# Reshaping a minibinder against an MGMT family protein

Target, an MGMT family protein from Bacteroidota: MAASKKGTEKPKSIRPSGSSDTNFFELVHEVARQIPKGRVTSYGAIAACLGTKSSARMVGWAMNGAHKVKPKVPAHRVVNRNGMLSGKAHFETPTKMEELLKKEGIKVKDDTVVEFGRLFWDPAQELGV

Starting binder, 63 residues: MSARELKAEIKRAQAEGRGRITKDELRDAIEIYREQGHPLYLEEIPDAEEELRKLEAEEAAQQ

Predicted starting complex, target first:
């Protein structure tokens, strides 16, 4: 009995432009794609950007699925409110997230982004939302 | 998409109530987590189910 619901019935578009509705997970992934190389943001900052009915936890669930999504989502640029790499366990190895940040010139110490305040990218402010 | 396009889409989604995780997204995520069976994904299921219950209760309270 493997009849999965993953084929969620695609709602018929009601817009003449032909654009499909963008769901919450897709919005989170699109915001993450806007984070510049060498910068980081937080789950909570993405949630605030999307509105008062989202939360850091819900953004975290969306980010857990980001590794399978195309175009590529830079999941390593999303950290918790204290700059900690709380999502590192979802990468290939325990050190992969830090390695990706290091390649972008971001230093990490004790699982925490060094100079987090300076490197912080606020999507609400930067996108004008 | 571009930052300008994304800004417009976020505002549209908020106006249409899509700036929040949906029950369908949660149900799909929980099913995927169980199907994969990876311990890290399995650890997320209790909290995701609790959020689903909250959304279901909100819908029922609107009756």
């Amino acid at each position: 009995m493997a009849a999965s619901k993953k084929g969620t019935e695609k709602p018929k578009s009601i817009r003449p432009s032909g654009s499909s509705d963008t769901n919450f997970f897709e919005l989170v992934h699109e915001v993450a794609r806007q984070i510049p190389k060498g910068r980081v943001t937080s789950y909570g900052a993405i949630a605030a950007c999307l509105g008062t009915k989202s939360s850091a936890r819900m953004v975290g669930w969306a980010m857990n699925g980001a590794h399978k999504v195309k175009p590529k989502v830079p999941a390593h640029r999303v950290v918790n409110r204290n700059g900690m790499l709380s999502g590192k366990a979802h990468f290939e190895t325990p050190t992969k997230m830090e390695e990706l940040l290091k390649k972008e010139g971001i230093k990490v110490k004790d699982d925490t982004v060094v100079e987090f305040g300076r490197l912080f990218w606020d999507p609400a402010q930067e996108l004008g939302v | 998409m571009s930052a300008r396009e994304l800004k417009a889409e976020i505002k549209r989604a908020q106006a249409e109530g899509r700036g929040r995780i949906t029950k369908d997204e949660l149900r799909d995520a929980i099913e995927i987590y169980r199907e994969q069976g990876h311990p890290l994904y399995l650890e997320e299921i209790p909290d995701a189910e609790e959020e689903l219950r909250k959304l279901e209760a909100e819908e029922a309270a609107q009756q």

The binder's three helices began against a largely helical site. Helix 1 lay along target Glu30, Val31, Gln34, Leu50 and the C-terminal tail. The following loop and helix 2 covered target Phe24, Phe25 and Met58, while helix 3 ran past target Arg57, Trp61 and His90.

All structures were models, and every outcome was a prediction drawn from the modeled interface rather than a measurement. Each round altered the baseline, the best design so far, and its substitutions were carried forward only where stated.

## 1. Binder positions 18 and 20

Changing arginine 18 to glutamine and arginine 20 to valine ranked the design lower than the baseline. In the binder's loop, Arg18 had rested against target Asp21 and hydrogen-bonded to the Thr22 backbone, while Arg20 lay against target Lys53. Gln18 found no lasting partner, Val20 only grazed target Phe24, and the binder shifted. Shortening both side chains may have loosened the loop's hold.

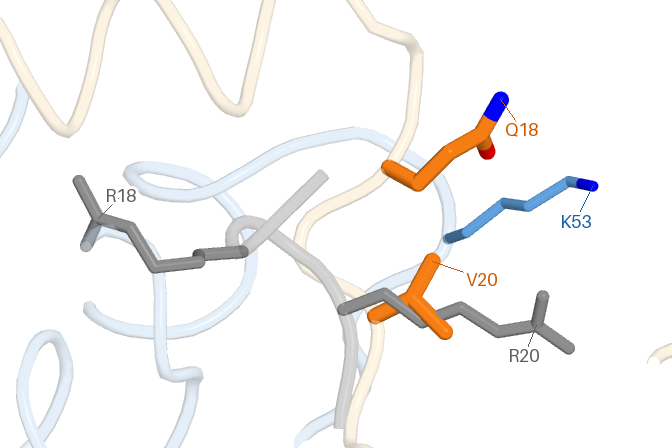
Arginine 18 to glutamine and arginine 20 to valine near target Lys53, with the old binder overlaid on the new pose (old side chains gray, new orange, target blue). Dashes in these pictures mark polar contacts in a single prediction; a bond that most other predictions lack is treated as absent in the text.

## 2. Binder positions 18 and 44

With arginine 18 to lysine and glutamate 44 to methionine, the design scored below the baseline. Lys18 kept the charge but lost the bond to target Thr22. On helix 3, Met44 traded a salt bridge to target Arg57 and a hydrogen bond to Trp61 for packing against Trp61 and Asn64. The pose moved, and either substitution could have been responsible.

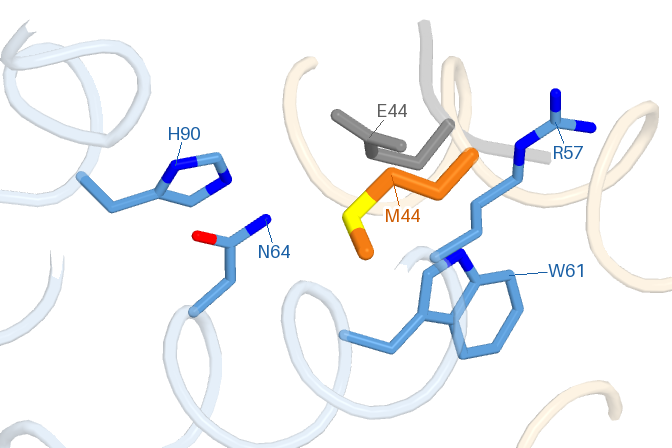
Glutamate 44 to methionine, with target Arg57, Trp61, Asn64 and His90.

## 3. Binder position 21

Isoleucine 21 to tyrosine ranked far lower. This loop isoleucine had nestled among target Phe24, Phe25 and Met58. Tyrosine lost Phe25, and binder Glu44 lost its salt bridge to target Arg57. The hydrophobic patch probably suited a compact, branched side chain better than a long ring with a polar tip.

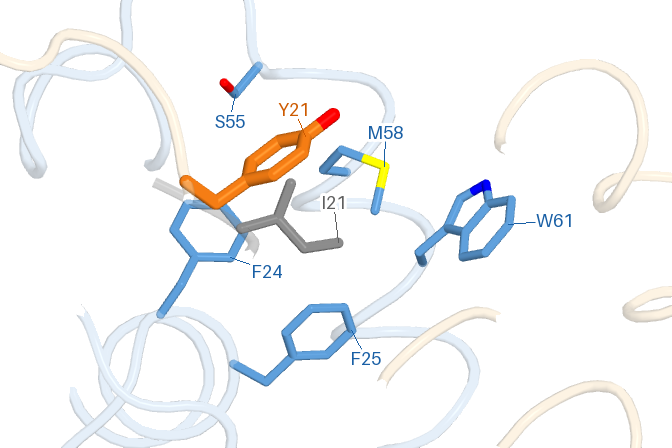
Isoleucine 21 to tyrosine, with target Phe24, Phe25, Met58 and Trp61.

## 4. Binder positions 7 and 11

Lysine 7 to arginine and lysine 11 to glutamate left the ranking about the same. On helix 1, Lys7 had lain against target Gly128 and Val129; Arg7 kept Gly128 and hydrogen-bonded to the Leu127 backbone. Position 11 only brushed the target's tail with either charge, which may explain the tolerance.

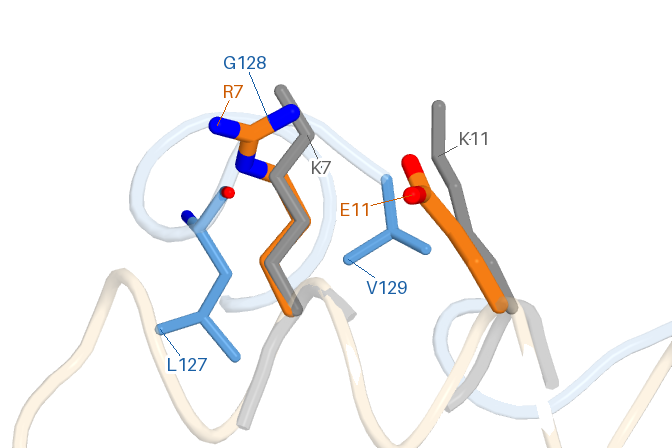
Lysine 7 to arginine and lysine 11 to glutamate, beside target Leu127, Gly128 and Val129.

## 5. Binder position 6

Leucine 6 to glutamate scored level with the baseline. The helix 1 leucine had packed against target Glu30, Val31, Gln34 and Leu127. Glutamate formed a salt bridge with target Arg33 and a hydrogen bond to Gln34, but sat near the like charge of Glu30. The polar gains apparently balanced that repulsion and the lost packing.

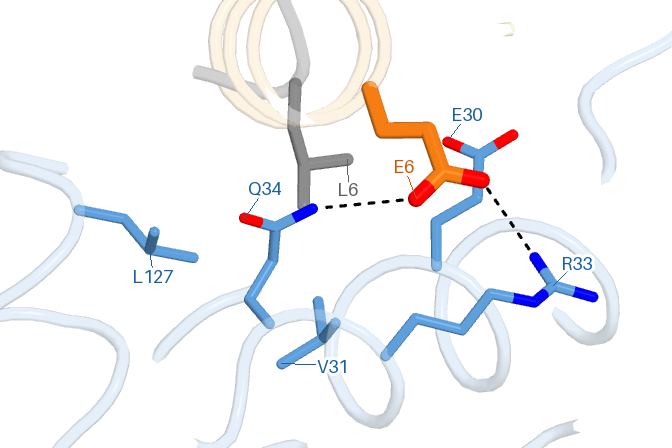
Leucine 6 to glutamate, among target Glu30, Val31, Arg33, Gln34 and Leu127.

## 6. Binder positions 27 and 48

Arginine 27 to histidine and alanine 48 to methionine ranked higher, and this design became the baseline. Position 27, on helix 2, had no persistent target contact before or after. Position 48, on helix 3, met target Trp61 in both forms. Methionine's flexible, nonpolar chain could plausibly cover more of the indole ring, though the pair was never separated.

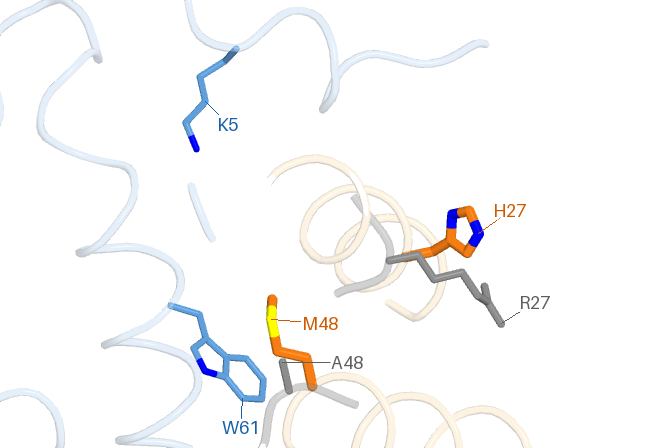
Alanine 48 to methionine and arginine 27 to histidine, with target Lys5 and Trp61.

## 7. Binder positions 12 and 28

Arginine 12 to glutamate and aspartate 28 to threonine made no real difference to the ranking. Neither position, on helices 1 and 2 respectively, engaged the target steadily in either form. Elsewhere, binder Ile21 picked up target Trp61, while binder Glu9 lost its packing against target Thr22.

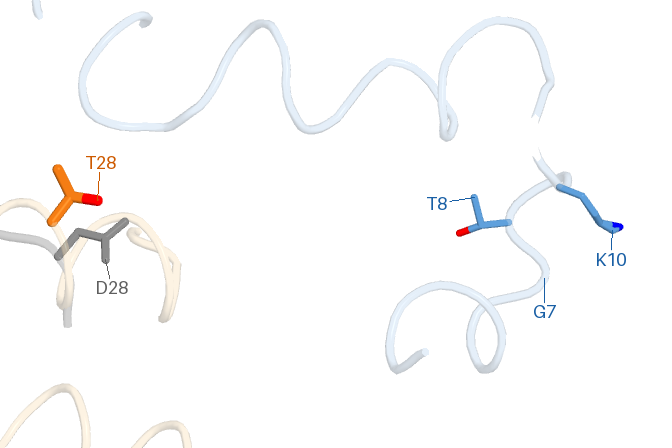
Aspartate 28 to threonine, with target Gly7, Thr8 and Lys10.

## 8. Binder positions 1 and 9

The design with methionine 1 to glutamate and glutamate 9 to leucine scored below the baseline. Met1 had bonded through its backbone to target Glu30 and Gln34; Glu1 disengaged, perhaps repelled by Glu30. On helix 1, Leu9 reached target Leu27 but could not replace glutamate's hydrogen bond to target Thr22. Either loss could have mattered.

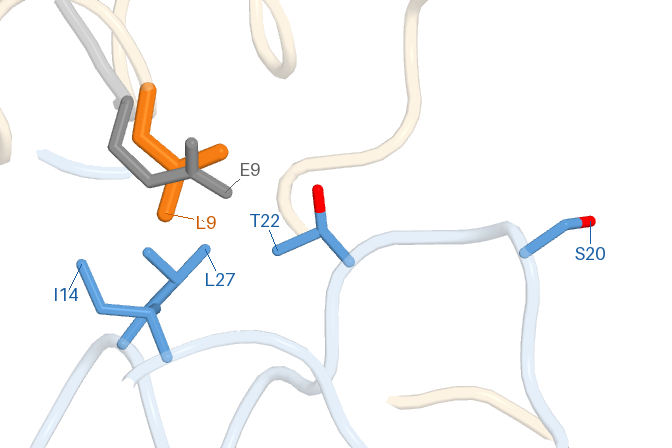
Glutamate 9 to leucine, near target Thr22 and Leu27.

## 9. Binder positions 14 and 19

Together, glutamine 14 to arginine and glycine 19 to asparagine ranked higher and gave a new baseline. On helix 1, Arg14 kept glutamine's packing against target Leu50 and bonded to the backbones of both Cys49 and Leu50. The loop glycine had hardly met the target, whereas Asn19 bonded to the backbones of target Leu50 and Gly51, and through its own backbone to Thr52. A target helix ends here, and its exposed carbonyls probably welcomed hydrogen-bond donors.

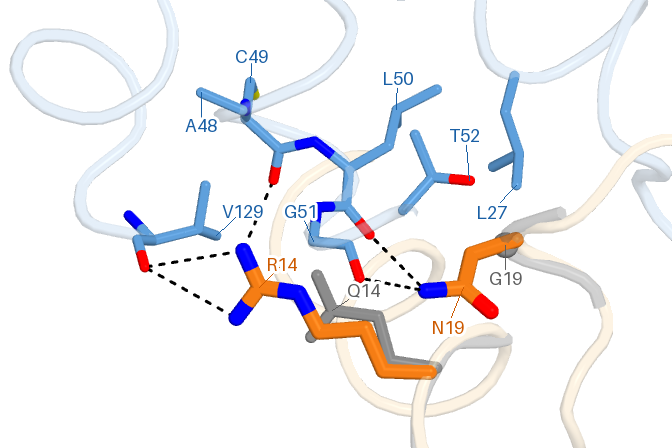
Glutamine 14 to arginine and glycine 19 to asparagine, around target Cys49, Leu50, Gly51 and Thr52.

## 10. Binder position 7

Lysine 7 to arginine, on its own, scored about even with the baseline. Both side chains lay along target Gly128 and Val129. As in round 4, the target's tail seemed to accept either long, basic residue.

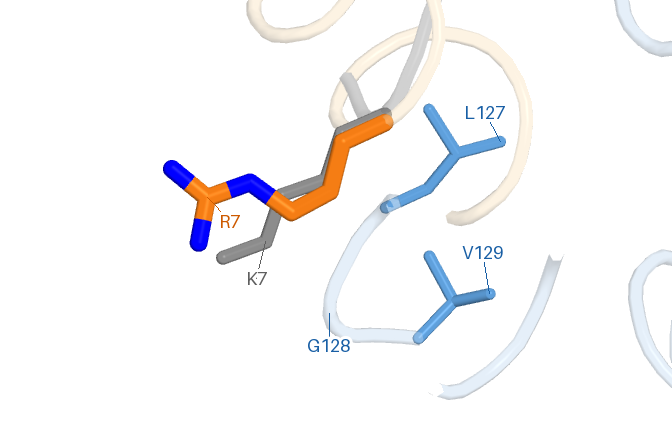
Lysine 7 to arginine, against target Leu127, Gly128 and Val129.

## 11. Binder position 16

The ranking held steady with glutamate 16 to arginine. Neither residue, late in helix 1, kept a target partner, so the charge reversal probably had little to act on. Binder Ala13 lost contact with target Leu27 at no evident cost.

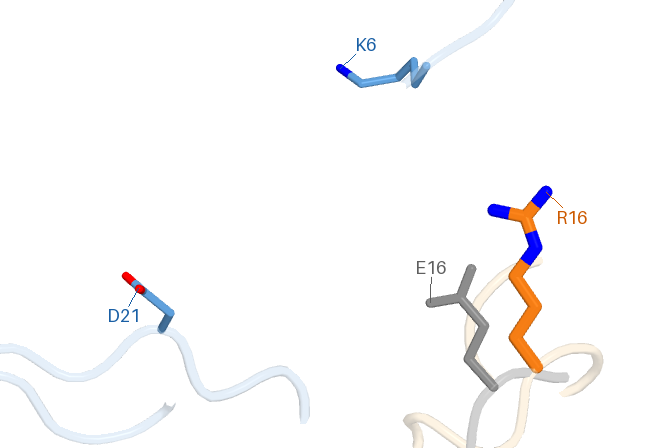
Glutamate 16 to arginine, with target Lys6 and Asp21.

## 12. Binder position 14

Arginine 14 to isoleucine ranked alongside the baseline. Isoleucine still packed against target Leu50 but gave up the bonds to the Cys49 and Leu50 backbones. Those bonds therefore looked dispensable, which pointed, without proof, to binder Asn19 as the likelier source of the gain in round 9.

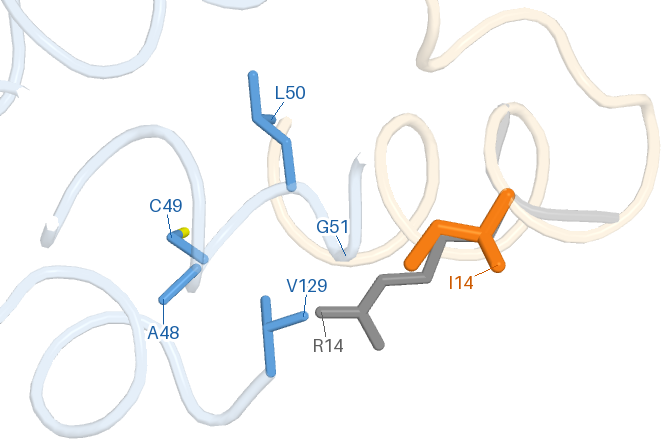
Arginine 14 to isoleucine, beside target Cys49, Leu50 and Val129.

## 13. Binder positions 25 and 40

Glutamate 25 to tryptophan and leucine 40 to serine ranked lower. On helix 2, Glu25 had bonded to the backbones of target Phe24 and Phe25, as a carboxylate can when capping the start of a helix. Trp25 only packed against Phe25, and binder Ala29 lost that ring. On helix 3, Ser40 made only glancing contact with target Ala89, where leucine had packed. The missing cap was a plausible cause, though it was not isolated.

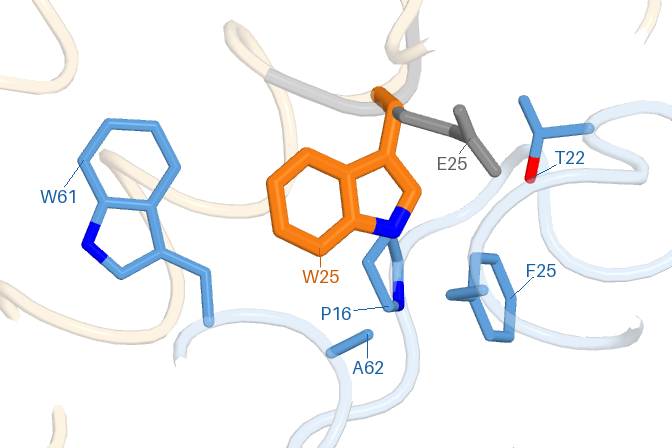
Glutamate 25 to tryptophan near target Thr22, Phe25 and Trp61, with the old binder overlaid on the new pose.

## 14. Binder positions 9 and 33

With glutamate 9 to phenylalanine and tyrosine 33 to lysine, the design scored far below the baseline. Phe9 packed against target Thr22 and Leu27 but lost the hydrogen bond to Thr22. On helix 2, Tyr33 had packed against target Trp61 and bonded to its backbone and to Asn64; lysine kept none of this. Binder Glu44 also let go of target Arg57 and Trp61, so the damage may have spread across that face.

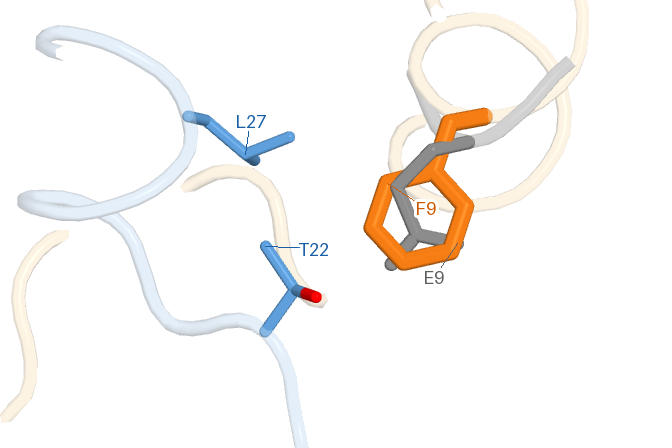
Glutamate 9 to phenylalanine, with target Thr22 and Leu27.

## 15. Binder position 41

Tyrosine 41 to tryptophan ranked neither clearly higher nor lower. On helix 3, tyrosine had packed against and hydrogen-bonded to target His90. Tryptophan lost the bond but spanned both His90 and Asn64, so broader aromatic contact may have compensated.

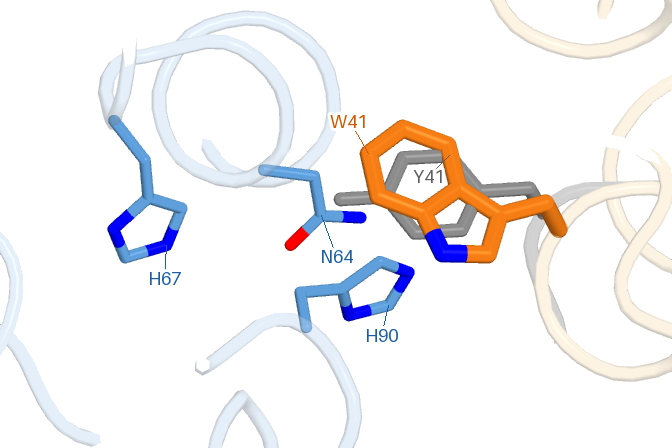
Tyrosine 41 to tryptophan, with target Asn64, His67 and His90.

## 16. Binder positions 16 and 21

Glutamate 16 to lysine with isoleucine 21 to tyrosine ranked far lower. Lys16 gained a salt bridge to target Asp21, and Tyr21 kept isoleucine's partners while bonding to the target Met58 backbone. Those local contacts did not explain the drop. The binder shifted, however, and its Met1 lost the bonds to target Glu30 and Gln34. Given round 3, tyrosine's bulk was the likelier cause.

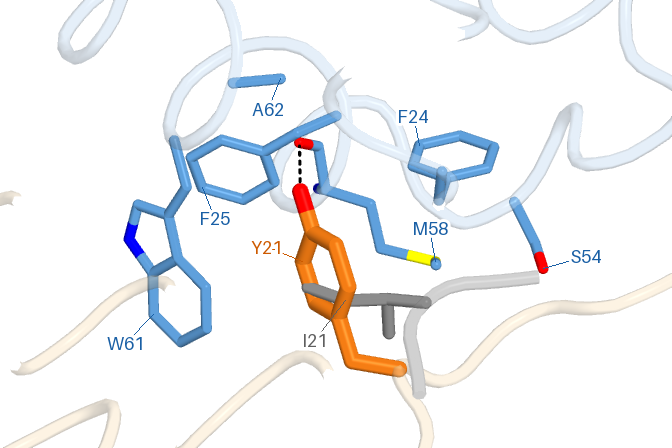
Isoleucine 21 to tyrosine, among target Phe24, Phe25, Met58 and Trp61.

## 17. Binder position 40

Leucine 40 to alanine scored above the baseline and replaced it. Leucine had touched target Ala89; alanine packed against both Ala89 and His90 and bonded to His90 through its backbone. Neighboring binder Tyr41 also reached target Asn64. A small nonpolar side chain probably let helix 3 settle closer. The small but polar serine of round 13 had not packed this way, although it came with another substitution.

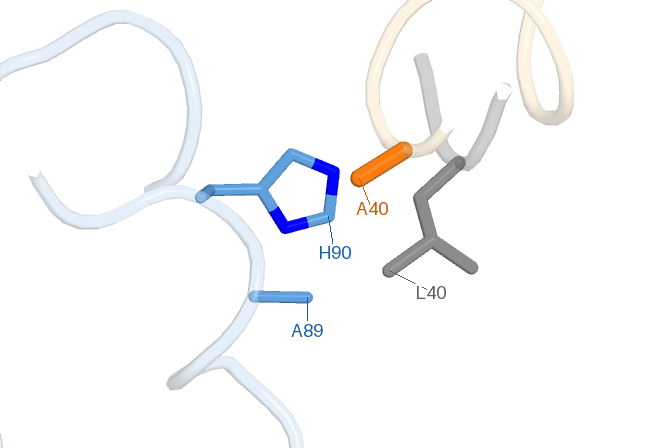
Leucine 40 to alanine, against target Ala89 and His90.

## 18. Binder positions 20 and 41

Arginine 20 to asparagine and tyrosine 41 to glutamine ranked lower. Arg20 had only skimmed the target, and Asn20 added bonds to target Thr52 and the Lys53 backbone. Gln41 still touched target His90 but lost tyrosine's packing against Asn64 and its bonds to both backbones. Since tryptophan had been tolerated, losing the ring seemed the more likely cost.

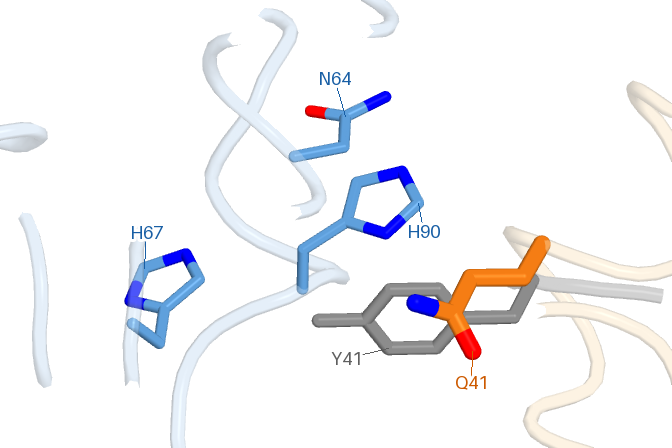
Tyrosine 41 to glutamine, with target Asn64, His67 and His90.

## 19. Binder positions 20 and 44

Arginine 20 to glutamine and glutamate 44 to serine scored about the same as the baseline. Gln20 bonded to target Thr52 and the backbones of Lys53 and Ser54, while Ser44 gave up glutamate's links to target Arg57 and Trp61. Either the loop's gain offset that loss, or Glu44 mattered less than its contacts suggested.

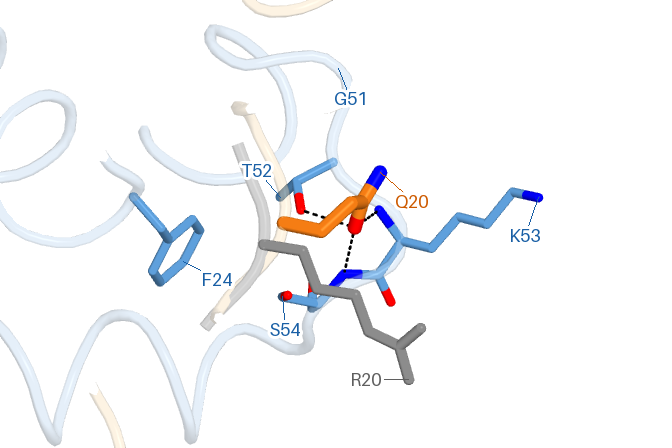
Arginine 20 to glutamine, beside target Thr52, Lys53 and Ser54.

## What the predictions favored

The best design came from round 17. It ranked far higher than the start, with a confidently predicted interface, and carried glutamine 14 to arginine, glycine 19 to asparagine, arginine 27 to histidine, leucine 40 to alanine and alanine 48 to methionine.

Final binder: MSARELKAEIKRARAEGRNRITKDELHDAIEIYREQGHPAYLEEIPDMEEELRKLEAEEAAQQ

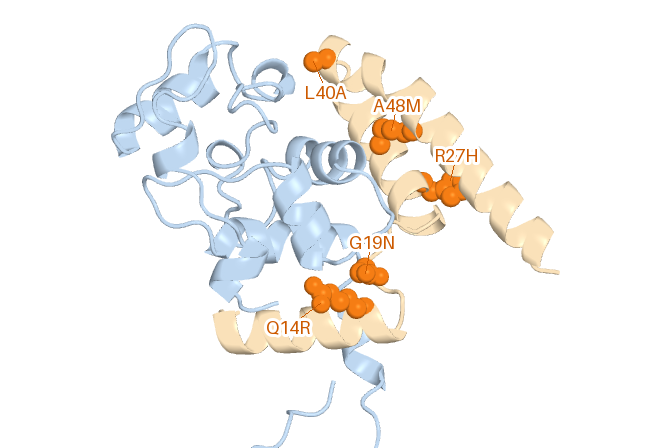
The final complex, with the target pale blue, the binder pale orange and side chains that differ from the start as orange spheres.

At the center, the predictions favored compact isoleucine at binder position 21, against target Phe24, Phe25 and Met58, with Tyr33 and Met48 beside target Trp61. Near target His90, they favored a small nonpolar residue at binder position 40 and an aromatic one at 41.

Around this core, the higher-ranking designs offered hydrogen-bond partners: binder Asn19 for the target's Leu50 to Thr52 turn, Glu25 for the backbone at target Phe24 and Phe25, and Glu9 and Arg18 for target Thr22. These preferences rested on paired substitutions and were less certain. Binder positions 6, 7, 11, 12, 14, 16 and 28 tolerated the alternatives tried.

The clearest thing to avoid was tyrosine at binder position 21. More tentatively, the predictions disfavored removing the rings at 33 and 41, placing an acid at 1, or replacing the glutamates at 9 and 25 with hydrophobic side chains.